Side-chain substitutions in a minibinder against a UTRA domain

The target is a UTRA domain-containing protein from Selenomonadaceae.

Target sequence: KKFEIVHPSPEVAEKLKMSTEDFVYDIIRIRYLDGKPENVEYTQMPIEVIPGIKQEVLMNSIYNHIENTLKLQIQSAHRTVSADMPTEEEKEFLQIEGVLPVLQVAQVAFLSDGRPFEYSKSRHRADTSVFRAVSIH

Starting binder sequence: SMDYLEMIAYFMGSQLLKEFDSDGIVTIERKTPDSFLIVLYKTNGDRIVQNAVRDEDGEITVDERFYRKGQ

Computed backbone of the complex, before any changes:
Amino acid sequence: KKFEIVHPSPEVAEKLKMSTEDFVYDIIRIRYLDGKPENVEYTQMPIEVIPGIKQEVLMNSIYNHIENTLKLQIQSAHRTVSADMPTEEEKEFLQIEGVLPVLQVAQVAFLSDGRPFEYSKSRHRADTSVFRAVSIH
Amino acid sequence: SMDYLEMIAYFMGSQLLKEFDSDGIVTIERKTPDSFLIVLYKTNGDRIVQNAVRDEDGEITVDERFYRKGQ
């Protein structure tokens, strides 16, 4: 996993309505289901909007930190869902040995005052994430 | 059989439970051939509502909104 503080790229700065001179948390998390990797999540959040993200918060719920510790209200998100092929690095993260696409959910999330607080991409193994969801229906 | 948009809608509903309240109730309803309404009713009375739409180019977007109890 990765947890860094960096300047945002121009794309990230545009999505988060911030300056490339300001700072974001840059977070990579691998999520597991039944001991097997299920998705990798790439998250960027402006530090000025969401202060106090530390290792303990990452181990728990970031959204719980936002609402219960920072007392901010999450209002909405806009998401785009697409299919893609994994990167070589993602094949390692997700333990993909053959040809397997990923399902990407990209999102920008907003607080009740209209400020964007999160730009993220979650990339899921297509076989376990999608199939498991259909199967439990 | 289940089409691609419907598979995405069920995927989004399962993610709502996983991310926000595994003890909640998710409803999934097709509103048009190219749209779904997905609602998580959280155990605390809040709701998360997603409108999933497929456009003419096949792009799938989901607009998500949080409603606190009583809203």
């Amino acid at each position: 996993k990765k947890f860094e503080i960096v300047h945002p790229s121009p794309e990230v700065a545009e999505k988060l309505k911030m300056s490339t001179e300001d700072f974001v948390y840059d977070i990579i998390r691998i999520r597991y289901l039944d001991g097997k990797p299920e998705n990798v999540e790439y998250t960027q959040m402006p530090i000025e909007v969401i202060p106090g993200i530390k290792q303990e918060v990452l181990m728990n719920s970031i959204y719980n930190h936002i609402e219960n510790t920072l007392k901010l209200q999450i209002q909405s998100a806009h998401r785009t869902v697409s299919a893609d092929m994994p990167t070589e690095e993602e094949k390692e993260f997700l333990q993909i040995e053959g040809v397997l696409p990923v399902l990407q959910v990209a999102q920008v999330a907003f607080l009740s005052d209209g400020r964007p607080f999160e730009y993220s991409k979650s990339r899921h193994r297509a076989d376990t994430s999608v199939f498991r969801a259909v199967s439990i229906h | 059989s289940m089409d691609y948009l419907e598979m995405i809608a069920y995927f989004m509903g399962s993610q709502l439970l996983k991310e926000f309240d595994s003890d909640g109730i998710v409803t999934i309803e097709r509103k048009t051939p190219d749209s779904f309404l997905i609602v998580l009713y959280k155990t605390n009375g809040d709701r998360i509502v997603q409108n999933a739409v497929r456009d003419e180019d096949g792009e799938i977007t989901v607009d998500e909104r949080f409603y606190r109890k009583g809203q």

All structures here are computed rather than measured, so read every effect on binding as a prediction.

1. The binder receives D34N/F66H. D34 is a loop residue with no stable target contact. F66, on strand 4, packs against target I74 and Q75 and forms a backbone hydrogen bond with Q75. Compared with the starting design, our first reference, the pair produces tighter predicted binding. H66 keeps the same contacts, and N34 stays off the interface. Binder E19 and R68 gain packing against target Y63 and Q73, respectively, while binder M12 leaves target R79. A more polar ring may suit the neighborhood of Q75, but the contacts give no clear explanation. This variant becomes the reference.

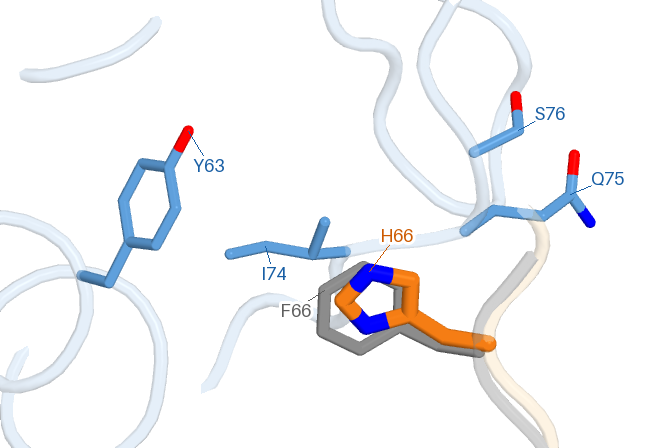
F66H near target Y63, I74, Q75 and S76, with the old side chain in gray, the new one in orange and target residues in blue. These views use one predicted model apiece and draw its polar contacts as dashes; some don't hold up in repeat predictions, and the text doesn't count them.

2. Next comes Y10R/G13A/S22K. Binder Y10, on helix 1, only grazes target A133, while G13 on that helix and S22 in a loop have no lasting contact. Predicted binding improves. The contacts are unchanged and do not explain why. Alanine favors a helix more than glycine does, so a steadier helix 1 is one possibility, though no substitution can be credited alone. All three are carried into the reference.

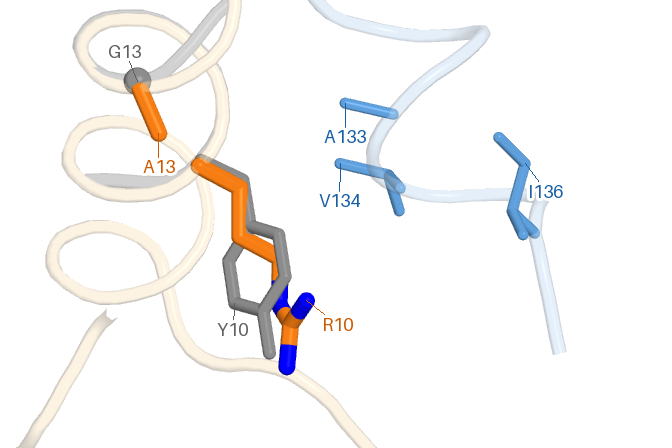
Y10R and G13A, shown with target A133, V134 and I136.

3. In A52M/H66W, binder A52 lies on strand 3, off the interface, and H66 rests against target I74 and Q75. The modeled interface binds better. W66 retains that packing and the backbone bond to Q75, and also reaches target Y63, although binder R68 loses its packing on target Q73. M52 makes no stable target contact. The broad indole plausibly covers more of the nonpolar surface offered by Y63 and I74, but an indirect contribution from M52 remains possible. Both substitutions join the reference.

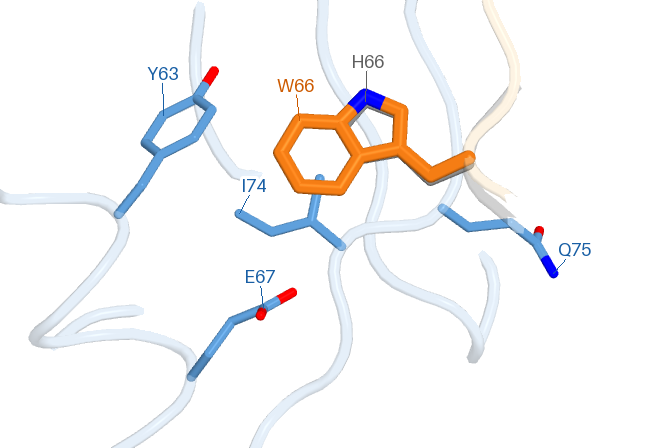
H66W beside target Y63, E67, I74 and Q75.

4. E59P/E64N alters the binder's strand 4. E59 packs against target T80. E64 packs and pairs its backbone with target A77, and forms a salt bridge with target R79. In the models, the pair appears to compromise binding severely. P59 still touches T80, and N64 keeps the A77 contacts but loses the salt bridge. Binder M12 and E19 engage R79 instead. Proline lacks a backbone NH and may distort the strand, or the small, neutral asparagine may be a poor partner for R79. The reference stands.

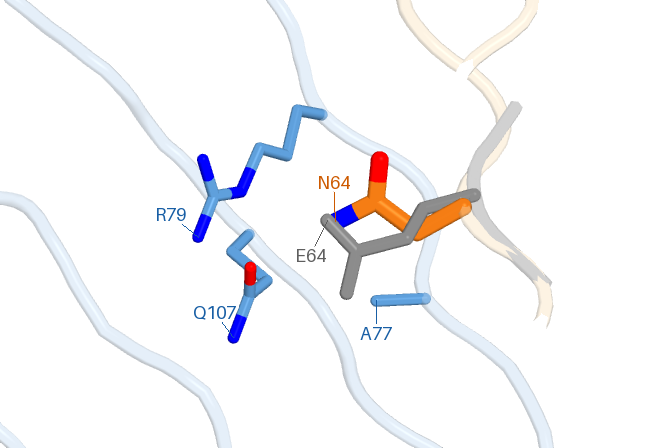
E64N with target A77, R79 and Q107.

5. Consider F11K/I60L/E64D. Binder F11, on helix 1, packs against target L103, H124 and F131. I60 packs and pairs its backbone with target V81, and E64 engages target A77 and R79. Where these substitutions are made, predicted affinity falls steeply. L60 and D64 keep their predecessors' contacts, including the salt bridge, but K11 merely brushes H124. Binder I8 loses target V81 and L103, while binder M7 picks up target V130. A charged chain probably cannot replace the ring in this largely hydrophobic patch, though the other substitutions may add to the cost. None is kept.

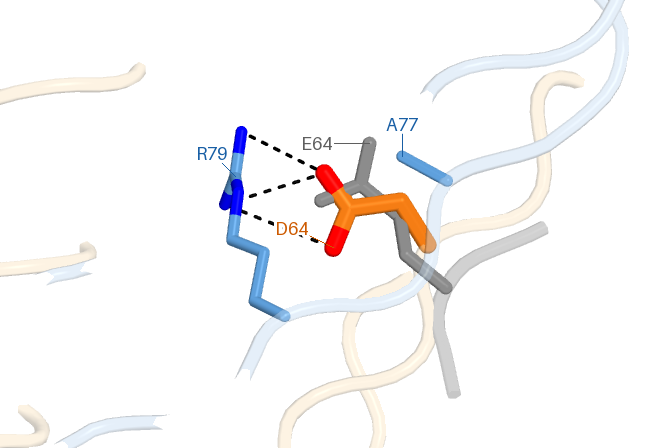
E64D next to target A77 and R79.

6. E64Y/W66F replaces the binder glutamate that bridges to target R79 and the tryptophan that covers target Y63, I74 and Q75. Against the reference, it produces looser predicted binding. Y64 trades the salt bridge for packing along target S76, A77 and R79, and F66 no longer reaches Y63. Both keep their backbone bonds. Binder M12 and E19 gain contacts, while E59 and V62 lose packing. The smaller ring at 66 may be responsible, but the two effects are not separated. The variant is set aside.

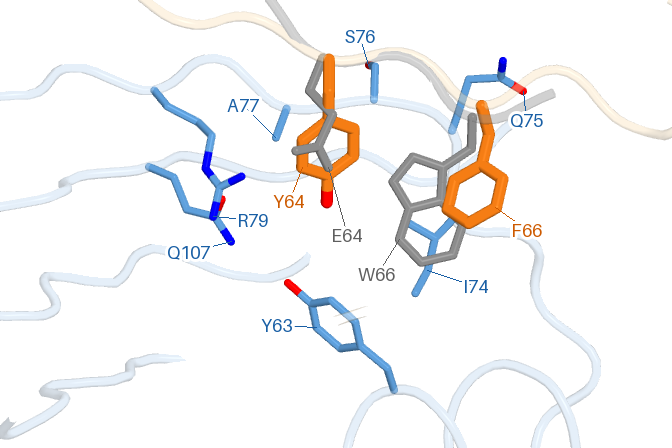
E64Y and W66F along target Y63, I74, Q75, S76, A77 and R79.

7. With S14A/V39I, we change a binder serine on helix 1 that skims target V130, and a strand 2 valine with no stable target contact. Predicted binding holds. A14 packs against target A133, and I39 remains off the interface. Such a small nonpolar contact probably buries too little surface to matter. The reference is unchanged.

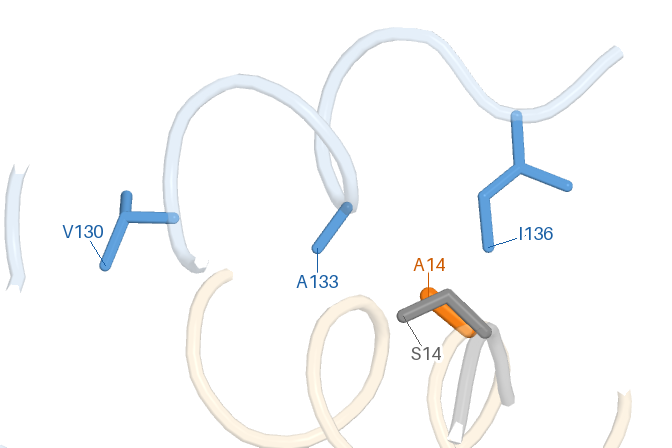
S14A near target V130, A133 and I136.

8. The next variant is I8F/R65Y/R68K. Binder I8, on helix 1, packs against target V81 and L103, and R65 lightly touches target Q75 and S76. R68, in the loop after strand 4, forms a salt bridge with target E67 and a hydrogen bond to the backbone of target I74. The modeled interface binds worse. F8 contacts V81 and S82 but not L103, and Y65 packs against S76. K68 keeps the salt bridge without the hydrogen bond. Lysine may be unable to span both partners as arginine's guanidinium does, or phenylalanine may be too bulky at 8. We keep the reference.

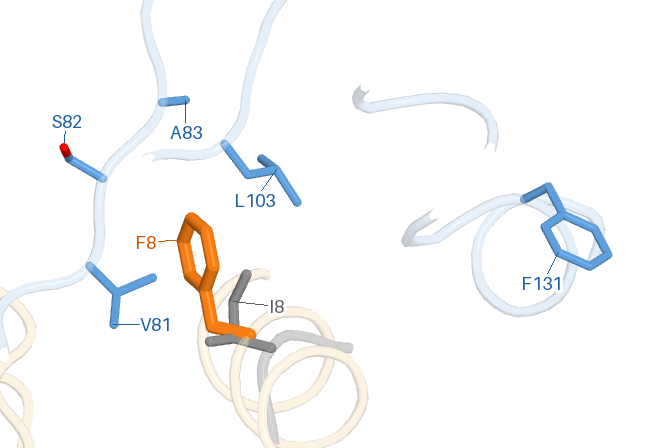
I8F among target V81, S82, A83, L103 and F131.

9. F11T/R68E changes the binder ring that lies on target L103, H124 and F131, and the arginine that holds target E67 and I74. The computation suggests that binding is badly compromised. The binder cannot be placed on the target with confidence, so no new contacts can be read. Threonine presumably leaves the hydrophobic patch underfilled, and glutamate would put a negative charge near E67. Either could be costly, and neither is adopted.

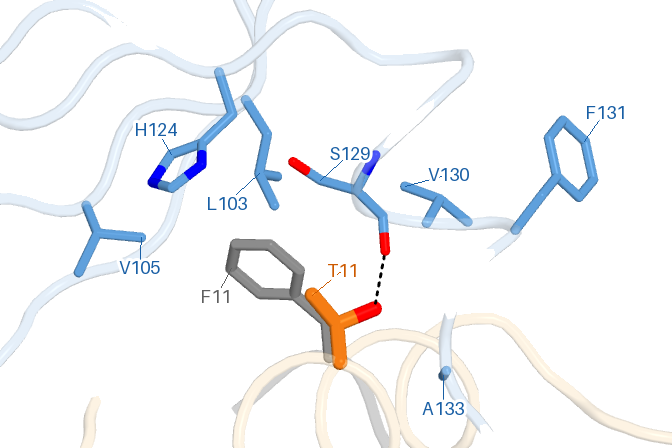
Position 11, the site of F11T, with target L103, V105, H124 and F131.

10. F11L/V62N revisits the binder's F11 and also changes V62, which packs and pairs its backbone with target R79. Here predicted affinity slips. L11 keeps target H124 and F131 but misses L103. N62 retains its contacts and adds a hydrogen bond to R79, while binder K18 loses its salt bridge with target E38. Leucine may fill the patch less completely than a ring, and asparagine favors a strand less than valine does. An added hydrogen bond does not guarantee a gain. The reference remains.

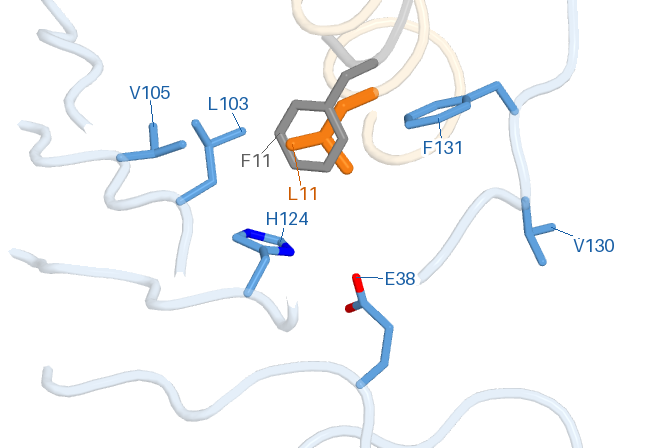
F11L facing target L103, V105, H124 and F131.

11. In E19D/N34D/D57K, binder E19, on helix 1, forms a salt bridge with target R31, while loop residues N34 and D57 have no persistent contact. Relative to the reference, the set produces roughly equivalent predicted binding. None of the new residues holds a target contact, the shorter D19 included, so the R31 bridge seems dispensable. The harmless return to D34 also hints that F66H mattered more in variant 1. Nothing is carried forward.

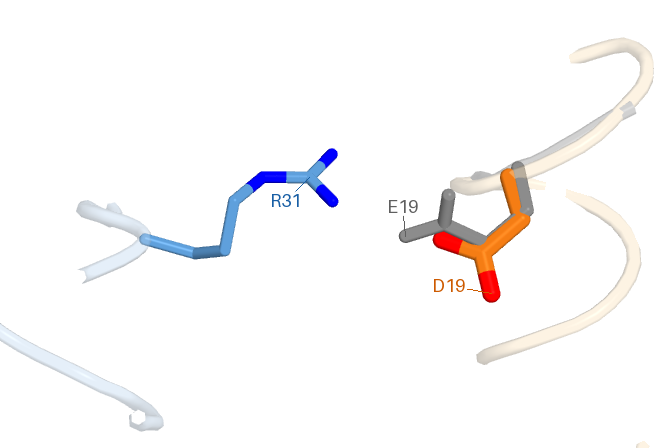
E19D and target R31.

12. F11Y/E19D/F20M changes binder F11 in its hydrophobic patch, E19 opposite target R31, and F20, which packs against target Y63. Predicted binding worsens. Y11 keeps target L103 and hydrogen-bonds to H124, but loses F131. D19 makes no stable contact, and M20 still meets Y63. Binder M7 gains packing as V62 loses it. Since E19D was tolerated in variant 11, suspicion falls on the hydroxyl at 11, which may shift the ring, or on the loss of aromatic packing at 20. The reference stays.

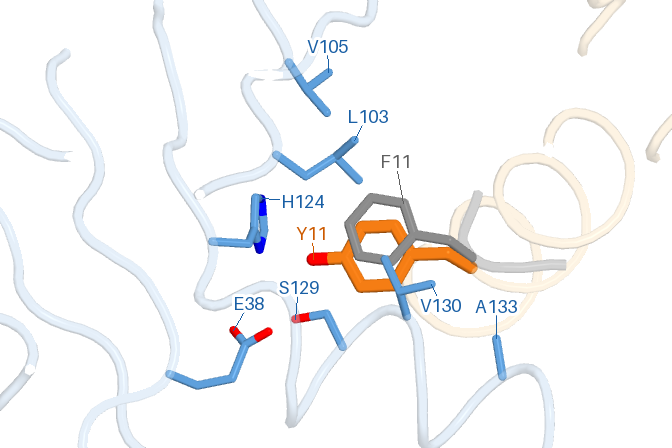
F11Y with target L103, V105, H124, S129 and V130.

13. I8T/E64F alters the binder's contact with target V81 and L103 and its salt bridge to target R79. The modeled interface binds much as before. T8 keeps only V81, and F64 packs along target S76, A77 and R79 with its backbone bond intact. Binder M12 gains packing on R79 and V81, and Q50 hydrogen-bonds to R79, while E59 loses target T80 and W66 loses target Y63. New packing may offset these losses. Evidently the salt bridge at 64 is not essential, which casts more suspicion on E59P in variant 4. The reference is retained.

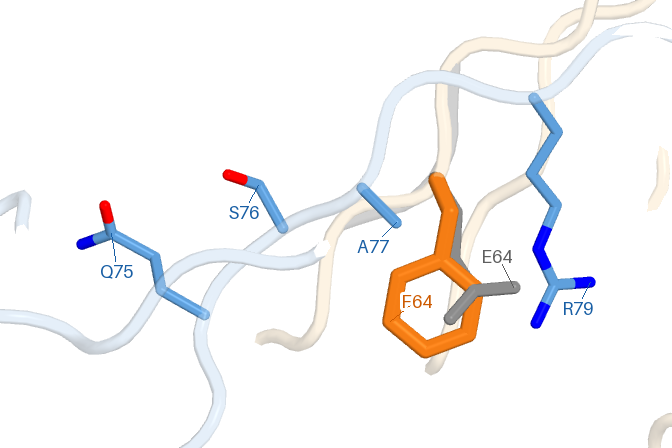
E64F alongside target Q75, S76, A77 and R79.

14. K18F/E19D changes neighbors on the binder's helix 1 that form salt bridges with target E38 and R31, respectively. The pair appears neutral in the prediction. F18 gives up E38 and packs against R31, and this time D19 keeps the R31 bridge. Binder M7, R10 and S14 gain contacts with target V130, I136 and R132, respectively. The E38 bridge therefore seems replaceable by other contacts. Neither substitution is kept.

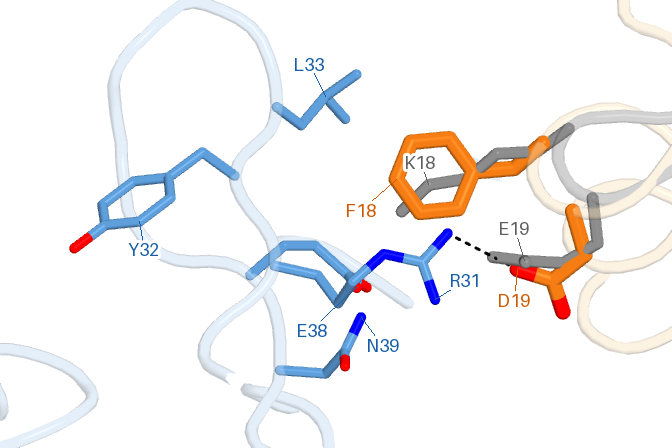
K18F and E19D near target R31, Y32, L33, E38 and N39.

15. Now take Q50L/I60L/D63A. Binder Q50, on strand 3, grazes target R79, I60 packs and pairs with target V81, and D63 hydrogen-bonds to target H78. With these substitutions, predicted affinity drops sharply. L50 has no stable contact, L60 keeps V81, and A63 loses H78 and only brushes target A77. Binder E59 and V62 lose packing, while M12 gains R79. The missing hydrogen bond is a likely cause. However, I60L also appeared in variant 5, so the loss of a strand-favoring, beta-branched residue may count too. The variant is dropped.

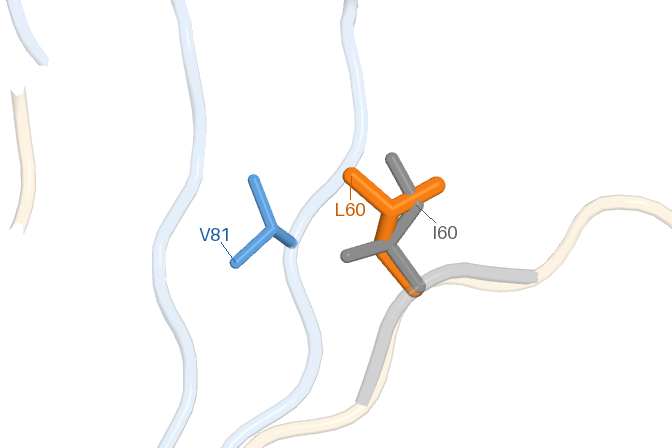
I60L beside target V81.

16. E19Q/R65L neutralizes the binder glutamate paired with target R31 and the arginine that skims target Q75 and S76. Predicted binding holds about level. Q19 loses the bridge and lightly touches target Y63, L65 remains marginal, and binder S14 gains packing on target A133. Neither charge seems important, and the reference is unchanged.

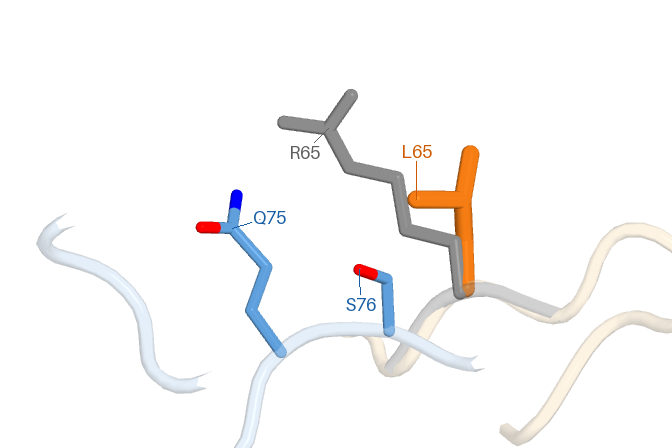
R65L near target Q75 and S76.

The best design overall is variant 3, which carries Y10R/G13A/S22K/D34N/A52M/F66W relative to the start. It is predicted to bind far better than the starting design, and its interface is modeled with confidence.

Final binder sequence: SMDYLEMIARFMASQLLKEFDKDGIVTIERKTPNSFLIVLYKTNGDRIVQNMVRDEDGEITVDERWYRKGQ

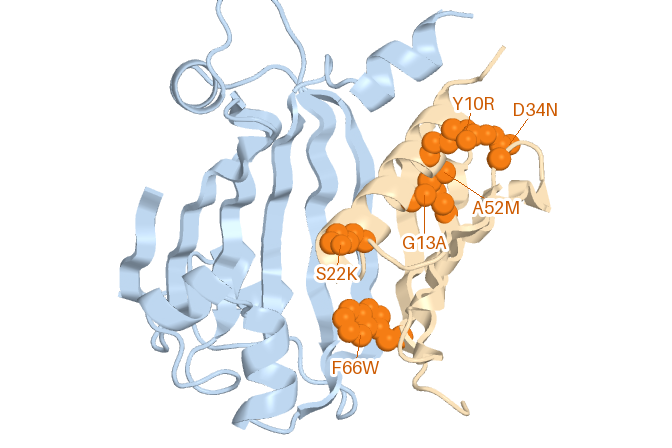
The final complex, with the target in pale blue, the binder in pale orange and side chains that differ from the start as orange spheres.

The predictions favor a binder whose strand 4 pairs, through positions 60, 62, 64 and 66, with the backbone of target V81, R79, A77 and Q75. Along that strand they favor beta-branched I60 and V62, a hydrogen-bonding D63 for target H78, and a large aromatic, W66, over target Y63 and I74. Position 64 accepts glutamate or, alongside I8T, phenylalanine. Beyond the strand, arginine at 68 suits target E67 and the I74 backbone.

On helix 1, the models favor phenylalanine at 11 against target L103, H124 and F131, since every variant replacing it fares worse. They also favor a modest side chain at 8 and retaining F20 against target Y63. Binder positions 14, 18, 19 and 65 look more forgiving. The predictions argue against charged, polar or smaller residues at 11, proline at 59, leucine at 60, alanine at 63 and an acid at 68, with the caution that each was tested only alongside other substitutions.